Q: What is the target?

A: It is a transcriptional regulator of the HxlR family, or possibly one domain of it, and the binder is a nanobody. Every effect described here comes from a computed assessment of a predicted interface, and neither the structures nor the outcomes have been confirmed by experiment.

Q: Here are the sequences, each numbered sequentially along its chain.

Target: MKNFHHAENCPIRDILSRLSSKWAMLILITLDANEVMRFNDLQKSIGDISQRMLSVTLRTLEADGLIGRKAYPEIPPRVEYSLTPRGLSLIPYLEGLVGWALANMPQIMNEREEKVV

Starting nanobody: QVQLVESGGGLVQTGGSLRLSCAASGRTSKALSMGWFRQAPGKEREFVSSIFLLGDLTFYANSVKGRFTISRDNAKNTVYLQMNSLKAEDTAVYYCAASKNIRPDLSDPDEYNYWGQGTQVTVSS

Modelled complex:
Amino acid sequence: MKNFHHAENCPIRDILSRLSSKWAMLILITLDANEVMRFNDLQKSIGDISQRMLSVTLRTLEADGLIGRKAYPEIPPRVEYSLTPRGLSLIPYLEGLVGWALANMPQIMNEREEKVV
Amino acid sequence: QVQLVESGGGLVQTGGSLRLSCAASGRTSKALSMGWFRQAPGKEREFVSSIFLLGDLTFYANSVKGRFTISRDNAKNTVYLQMNSLKAEDTAVYYCAASKNIRPDLSDPDEYNYWGQGTQVTVSS
Repeated sequence: MKNFHHAENCPIRDILSRLSSKWAMLILITLDANEVMRFNDLQKSIGDISQRMLSVTLRTLEADGLIGRKAYPEIPPRVEYSLTPRGLSLIPYLEGLVGWALANMPQIMNEREEKVV
Repeated sequence: QVQLVESGGGLVQTGGSLRLSCAASGRTSKALSMGWFRQAPGKEREFVSSIFLLGDLTFYANSVKGRFTISRDNAKNTVYLQMNSLKAEDTAVYYCAASKNIRPDLSDPDEYNYWGQGTQVTVSS
């Protein structure tokens, strides 16, 4: 008998855990706005991300085919990141989510404070 | 390859109105924020207004709140500054600026990557 709902094999849980990070969303939106960026430029643009977290998140996004990494033959190598076509196709959905969040967060924040005793 | 083009400046009487436009092209068409700064002769460039384009979140300097309104036309990649109840103190060169930084401090000119050439606004009494 096949187990179609086994949690560790669920594709929906896997993709959500990899894409739901605020860092993943910020990196994708930043790359869409800037087209091509180096590691240090990405870190500076986002501002509050650690080098370790940026590195881990970029590796995840590359493994999922959402970003491309291009290394140039230098010492040390110059490395650039950009969206793939798959990554670009995700952008309208992320923009929708961010737009919804910005439209609703003032009211949500006010209601959150009213419930704290 | 970045171009911001301001228009709508000119001479106006105290109490009057002007509408500035800033058209973005090339890389600035994907900006995350746009804003207006102004500089009077002998003074530093000061923040006027800005808009975060994902969700149209707007910000204003205290000196212009209630008189100025920032808005945009996403279809034309254009941001507007409606300036009402103009005062002599509003006389300055107005600059449009754009940012591709995701950070939220929109009042700091160092956060803006791209700048227009400026348009003169003169308010006479």

Where is the site?

A: It comprises the target's helical residues L26, I29, T30, D32, A33, N34, S45, I91, E95, V98, G99 and L102, plus E35 in a loop. The starting nanobody cannot be placed reliably on the target. Each variant is compared with the baseline, the best design up to that point.

Q: What do K100T and D105E in the nanobody's CDR3 do?

A: They are predicted to strengthen binding, and both enter the baseline. A credible pose emerges, with T100 resting against target A33 and hydrogen bonding to N34, including through the backbone. E105 makes no lasting contact. A short polar side chain plausibly suits this spot, though neither mutation is tested alone.

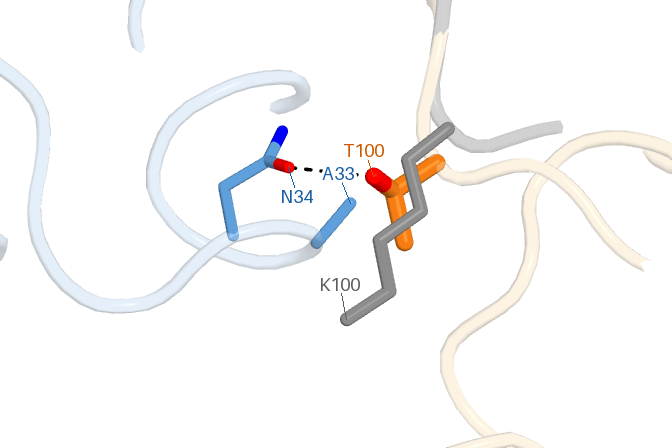
K100T beside target A33 and N34, with the old side chain gray, the new one orange and target residues blue. Dashes in these pictures mark polar contacts in a single prediction; the description keeps to bonds found in a majority of the models.

Q: What about L57V in CDR2?

A: Predicted affinity falls, so L57 stays. Leucine and valine both touch target L102, so the contacts alone don't explain the drop. The shorter valine may cover that hydrophobic surface less fully.

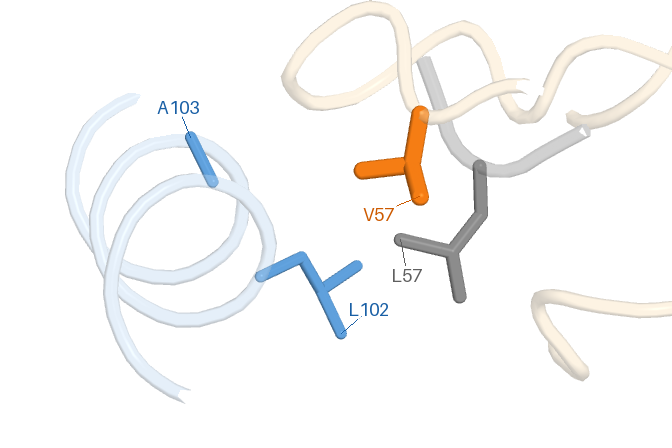
L57V near target L102 and A103.

Q: And T100L with N101I in CDR3?

A: The variant underperforms badly in silico and is dropped. T100 has hydrogen bonds to target N34 and N101 grazes S45, but the variant has no dependable pose. Losing threonine's hydroxyl may matter, although N101I could also be responsible.

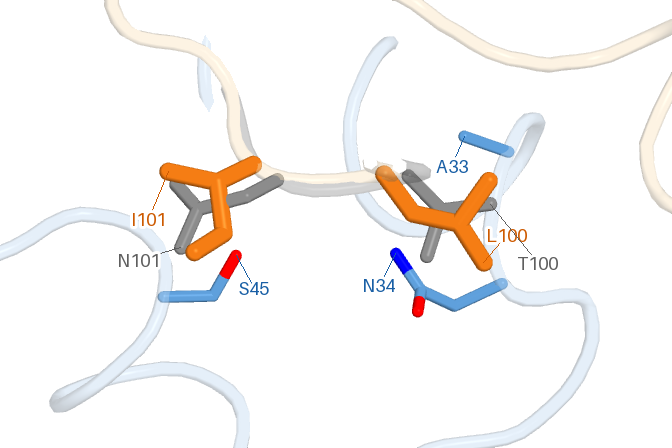
T100L and N101I near target A33, N34 and S45.

Q: How do R27L, K30R and L32M in CDR1 fare?

A: They are predicted to weaken binding sharply, so the baseline stands. There, K30 forms a salt bridge with target D32, L32 lies against I29 and A33, and R27 has no stable partner. The variant's placement becomes uncertain, and no single mutation can be blamed.

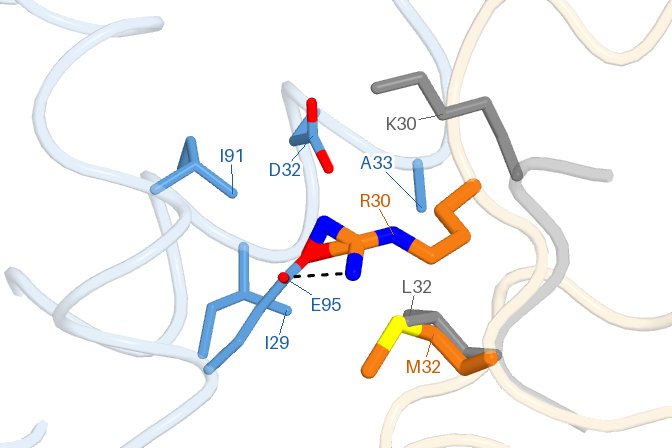
K30R and L32M near target I29, D32, A33, I91 and E95.

Q: What happens with L57I and T100K?

A: The pair is predicted to be strongly deleterious and is discarded. No convincing pose remains to support L57's contact with target L102 or T100's with A33 and N34. Lysine at 100 also occurs in the poorly placed starting design, which suggests a bad fit, but L57I may contribute.

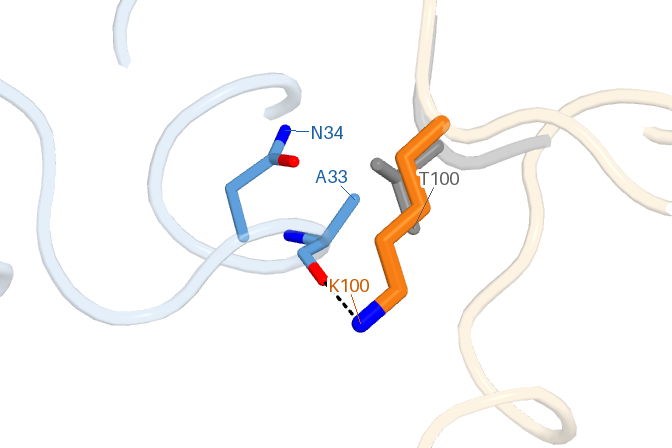
T100K near target A33 and N34.

Q: What about T28A and K30R in CDR1, with L53R in CDR2?

A: This variant outperforms the baseline in silico, and all three mutations carry forward. Where K30 bridges only to target D32, R30 reaches both D32 and E95. R53 adds another salt bridge to E95, replacing a leucine with no regular contact. Position 28 has no steady partner either way. Arginine's long reach and broad charged tip probably suit these acidic residues, though the credit cannot be divided.

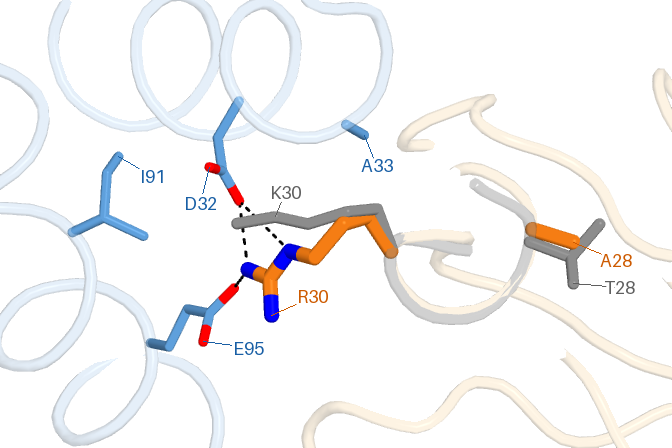
K30R and T28A with target D32, A33, I91 and E95.

Q: And R27K in CDR1 with L54Y in CDR2?

A: Predicted affinity falls steeply, and neither is kept. In the current baseline R27 forms a salt bridge with target E35, whereas K27 merely rests against it. Y54 retains leucine's contacts with E95 and V98 and adds I29, but the nanobody's R30 loses its bridge to E95. The extra packing apparently cannot make up for the lost charge pairs.

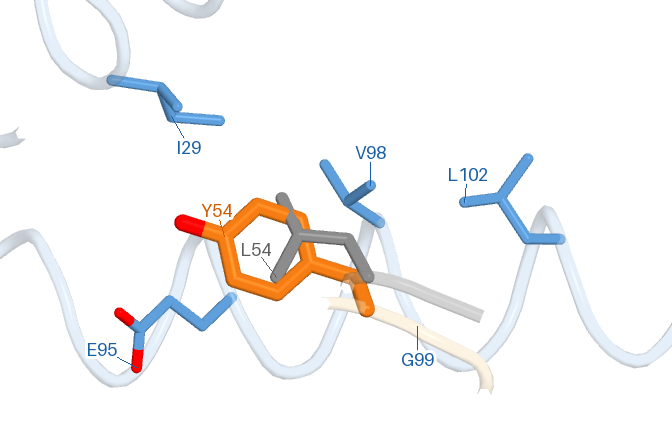
L54Y among target I29, E95, V98, G99 and L102.

Q: What do R53W and G55D in CDR2 do?

A: They are predicted to diminish binding greatly and are set aside. The pose becomes unreliable. Tryptophan cannot replace R53's salt bridge to target E95, and aspartate brings bulk and charge where G55 just brushes G99, L102 and A103. Either could be costly.

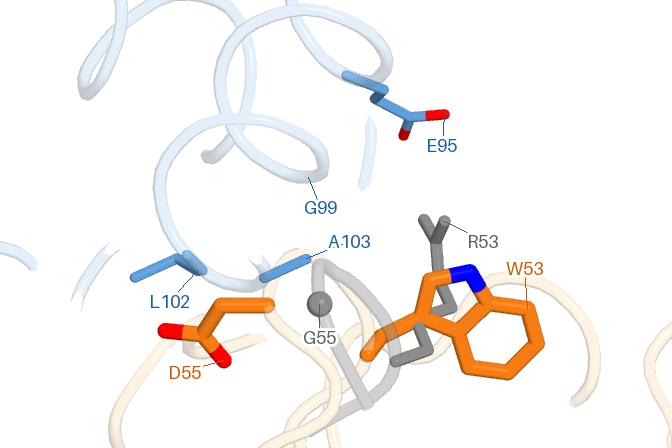
R53W and G55D laid onto the earlier design's pose, near target E95, G99, L102 and A103.

Q: How does N101L in CDR3 fare?

A: It is predicted to be beneficial and joins the baseline. Asparagine hardly reaches target S45, while leucine packs against it. This mutation stands alone, so the gain is its own, probably through a snugger fit.

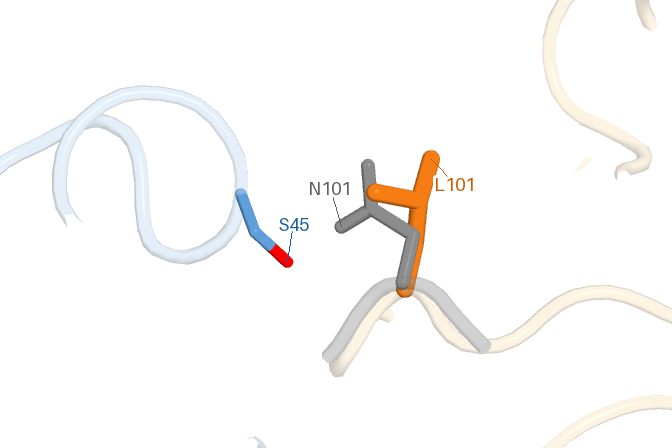
N101L beside target S45.

Q: What about R27L, R30G and T100A?

A: Together they are predicted to weaken binding severely, so the baseline holds. They remove the charges that pair with target E35, D32 and E95, along with the hydroxyl beside N34. No trustworthy pose is found, and the individual costs are unknown.

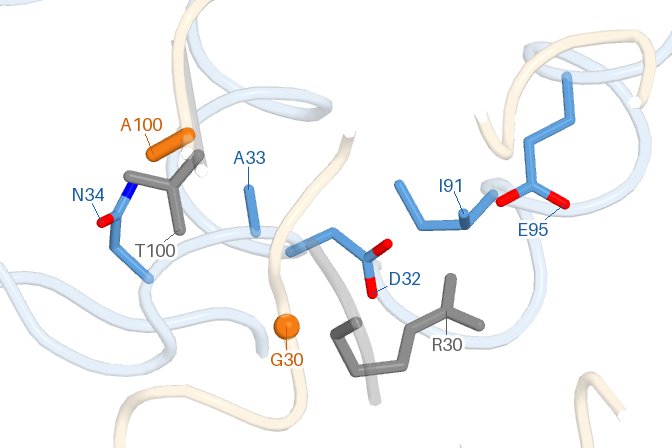
R30G and T100A near target D32, A33, N34, I91 and E95.

Q: And R27W with T100Y?

A: This variant also underperforms heavily in silico and is dropped, with its position on the target unresolved. Tryptophan gives up the salt bridge to target E35, and tyrosine may be too large for threonine's place against A33 and N34.

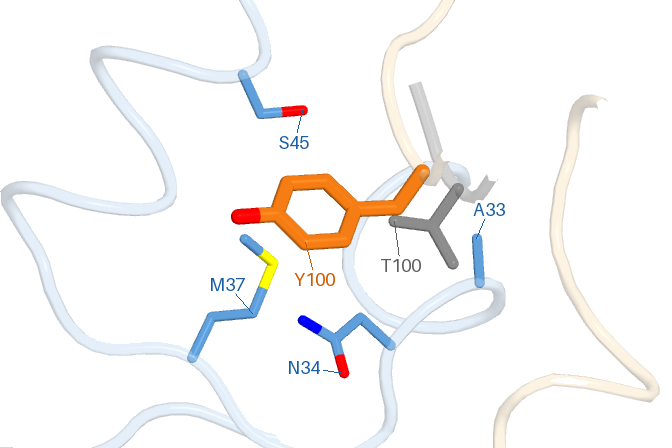
T100Y near target A33, N34, M37 and S45.

Q: What happens with F52M in CDR2 and T100N?

A: Predicted affinity falls a long way, so both are left behind. The pose is no longer credible. Methionine lacks the flat ring F52 sets against target L102, and asparagine, though polar, may not reproduce threonine's fit at A33 and N34.

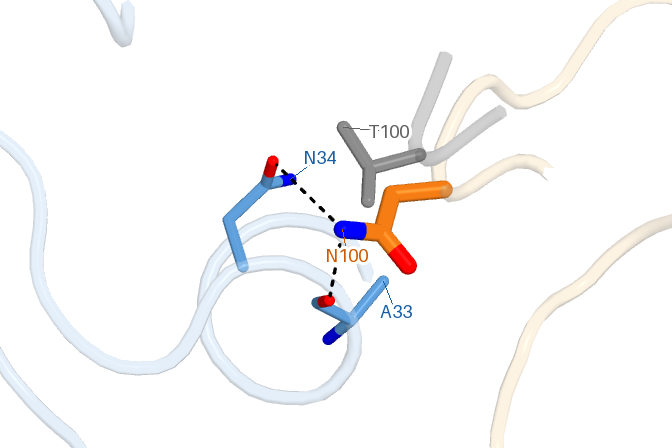
T100N near target A33 and N34.

Q: How do R27K and L101P fare?

A: They are predicted to be highly deleterious, leaving the baseline unchanged. Without a reliable pose, neither R27's bridge to target E35 nor L101's packing on S45 has a clear replacement. Lysine is shorter than arginine and proline constrains the loop, so either may interfere.

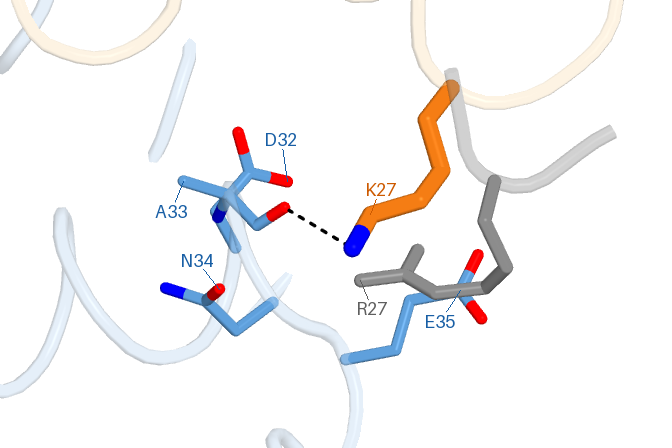
R27K near target D32, A33, N34 and E35.

Q: What about L54G and L57K in CDR2?

A: The pair is predicted to diminish binding markedly and is not retained. In the baseline, L54 sits against target I29, E95 and V98, and L57 against L102. Deleting one side chain and charging the other plausibly undoes this largely hydrophobic contact, and the placement turns doubtful.

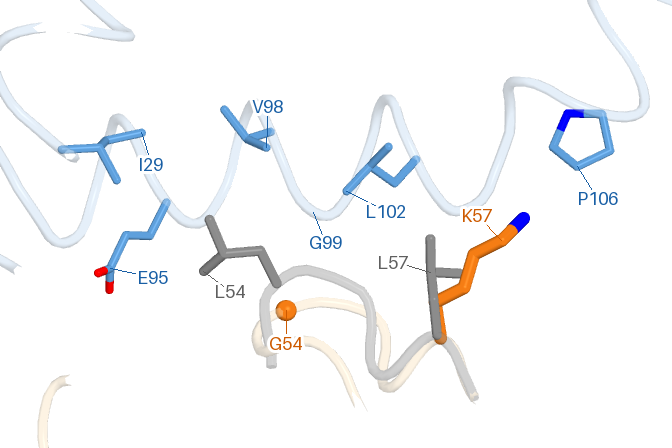
L54G and L57K laid onto the earlier design's pose, near target I29, E95, V98, G99, L102 and P106.

Q: And F52N?

A: It is predicted to weaken binding drastically, so F52 stays. This mutation alone is enough to lose a dependable pose, suggesting that target L102 needs a large nonpolar partner here.

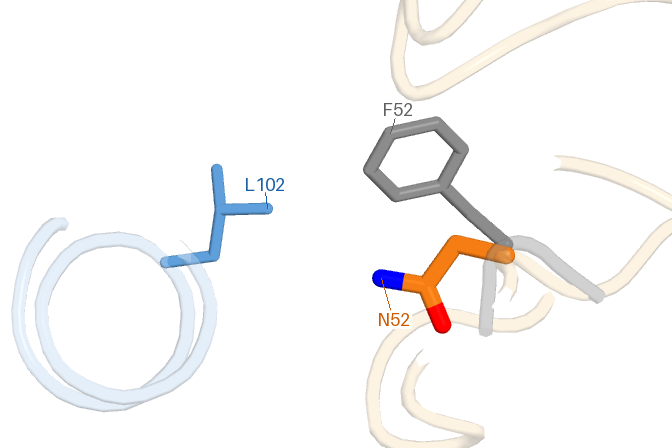
F52N laid onto the earlier design's pose, beside target L102.

Q: Which design is best overall?

A: The one carrying T28A, K30R, L53R, K100T, N101L and D105E. It far outperforms the start in silico, although its modelled interface earns only moderate confidence.

Final nanobody: QVQLVESGGGLVQTGGSLRLSCAASGRASRALSMGWFRQAPGKEREFVSSIFRLGDLTFYANSVKGRFTISRDNAKNTVYLQMNSLKAEDTAVYYCAASTLIRPELSDPDEYNYWGQGTQVTVSS

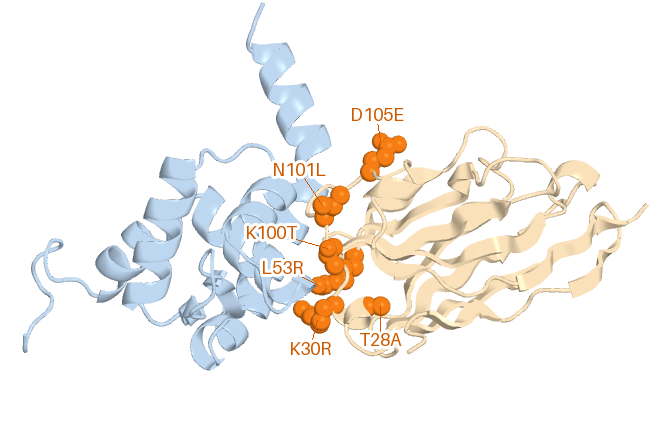
The final complex, with the target pale blue, the nanobody pale orange and side chains that differ from the start as orange spheres.

Q: What does this target want from a binder?

A: The predictions favor arginines facing its acidic residues: the nanobody's R27 at target E35, R30 at D32 and E95, and R53 at E95. They also favor hydrophobic packing, with the nanobody's F52 and L57 on target L102, L54 on I29, E95 and V98, L32 on I29 and A33, and I102 on L26 and I29. In CDR3, they favor a small, hydrogen-bonding threonine at 100 against target A33 and N34, and leucine at 101 against S45.

The clearest things to avoid are a small polar residue at 52 and a shorter side chain at 57. Replacing the interface arginines or T100, or changing L54 to glycine or tyrosine, also looks unfavorable, though that evidence comes only from combined mutations.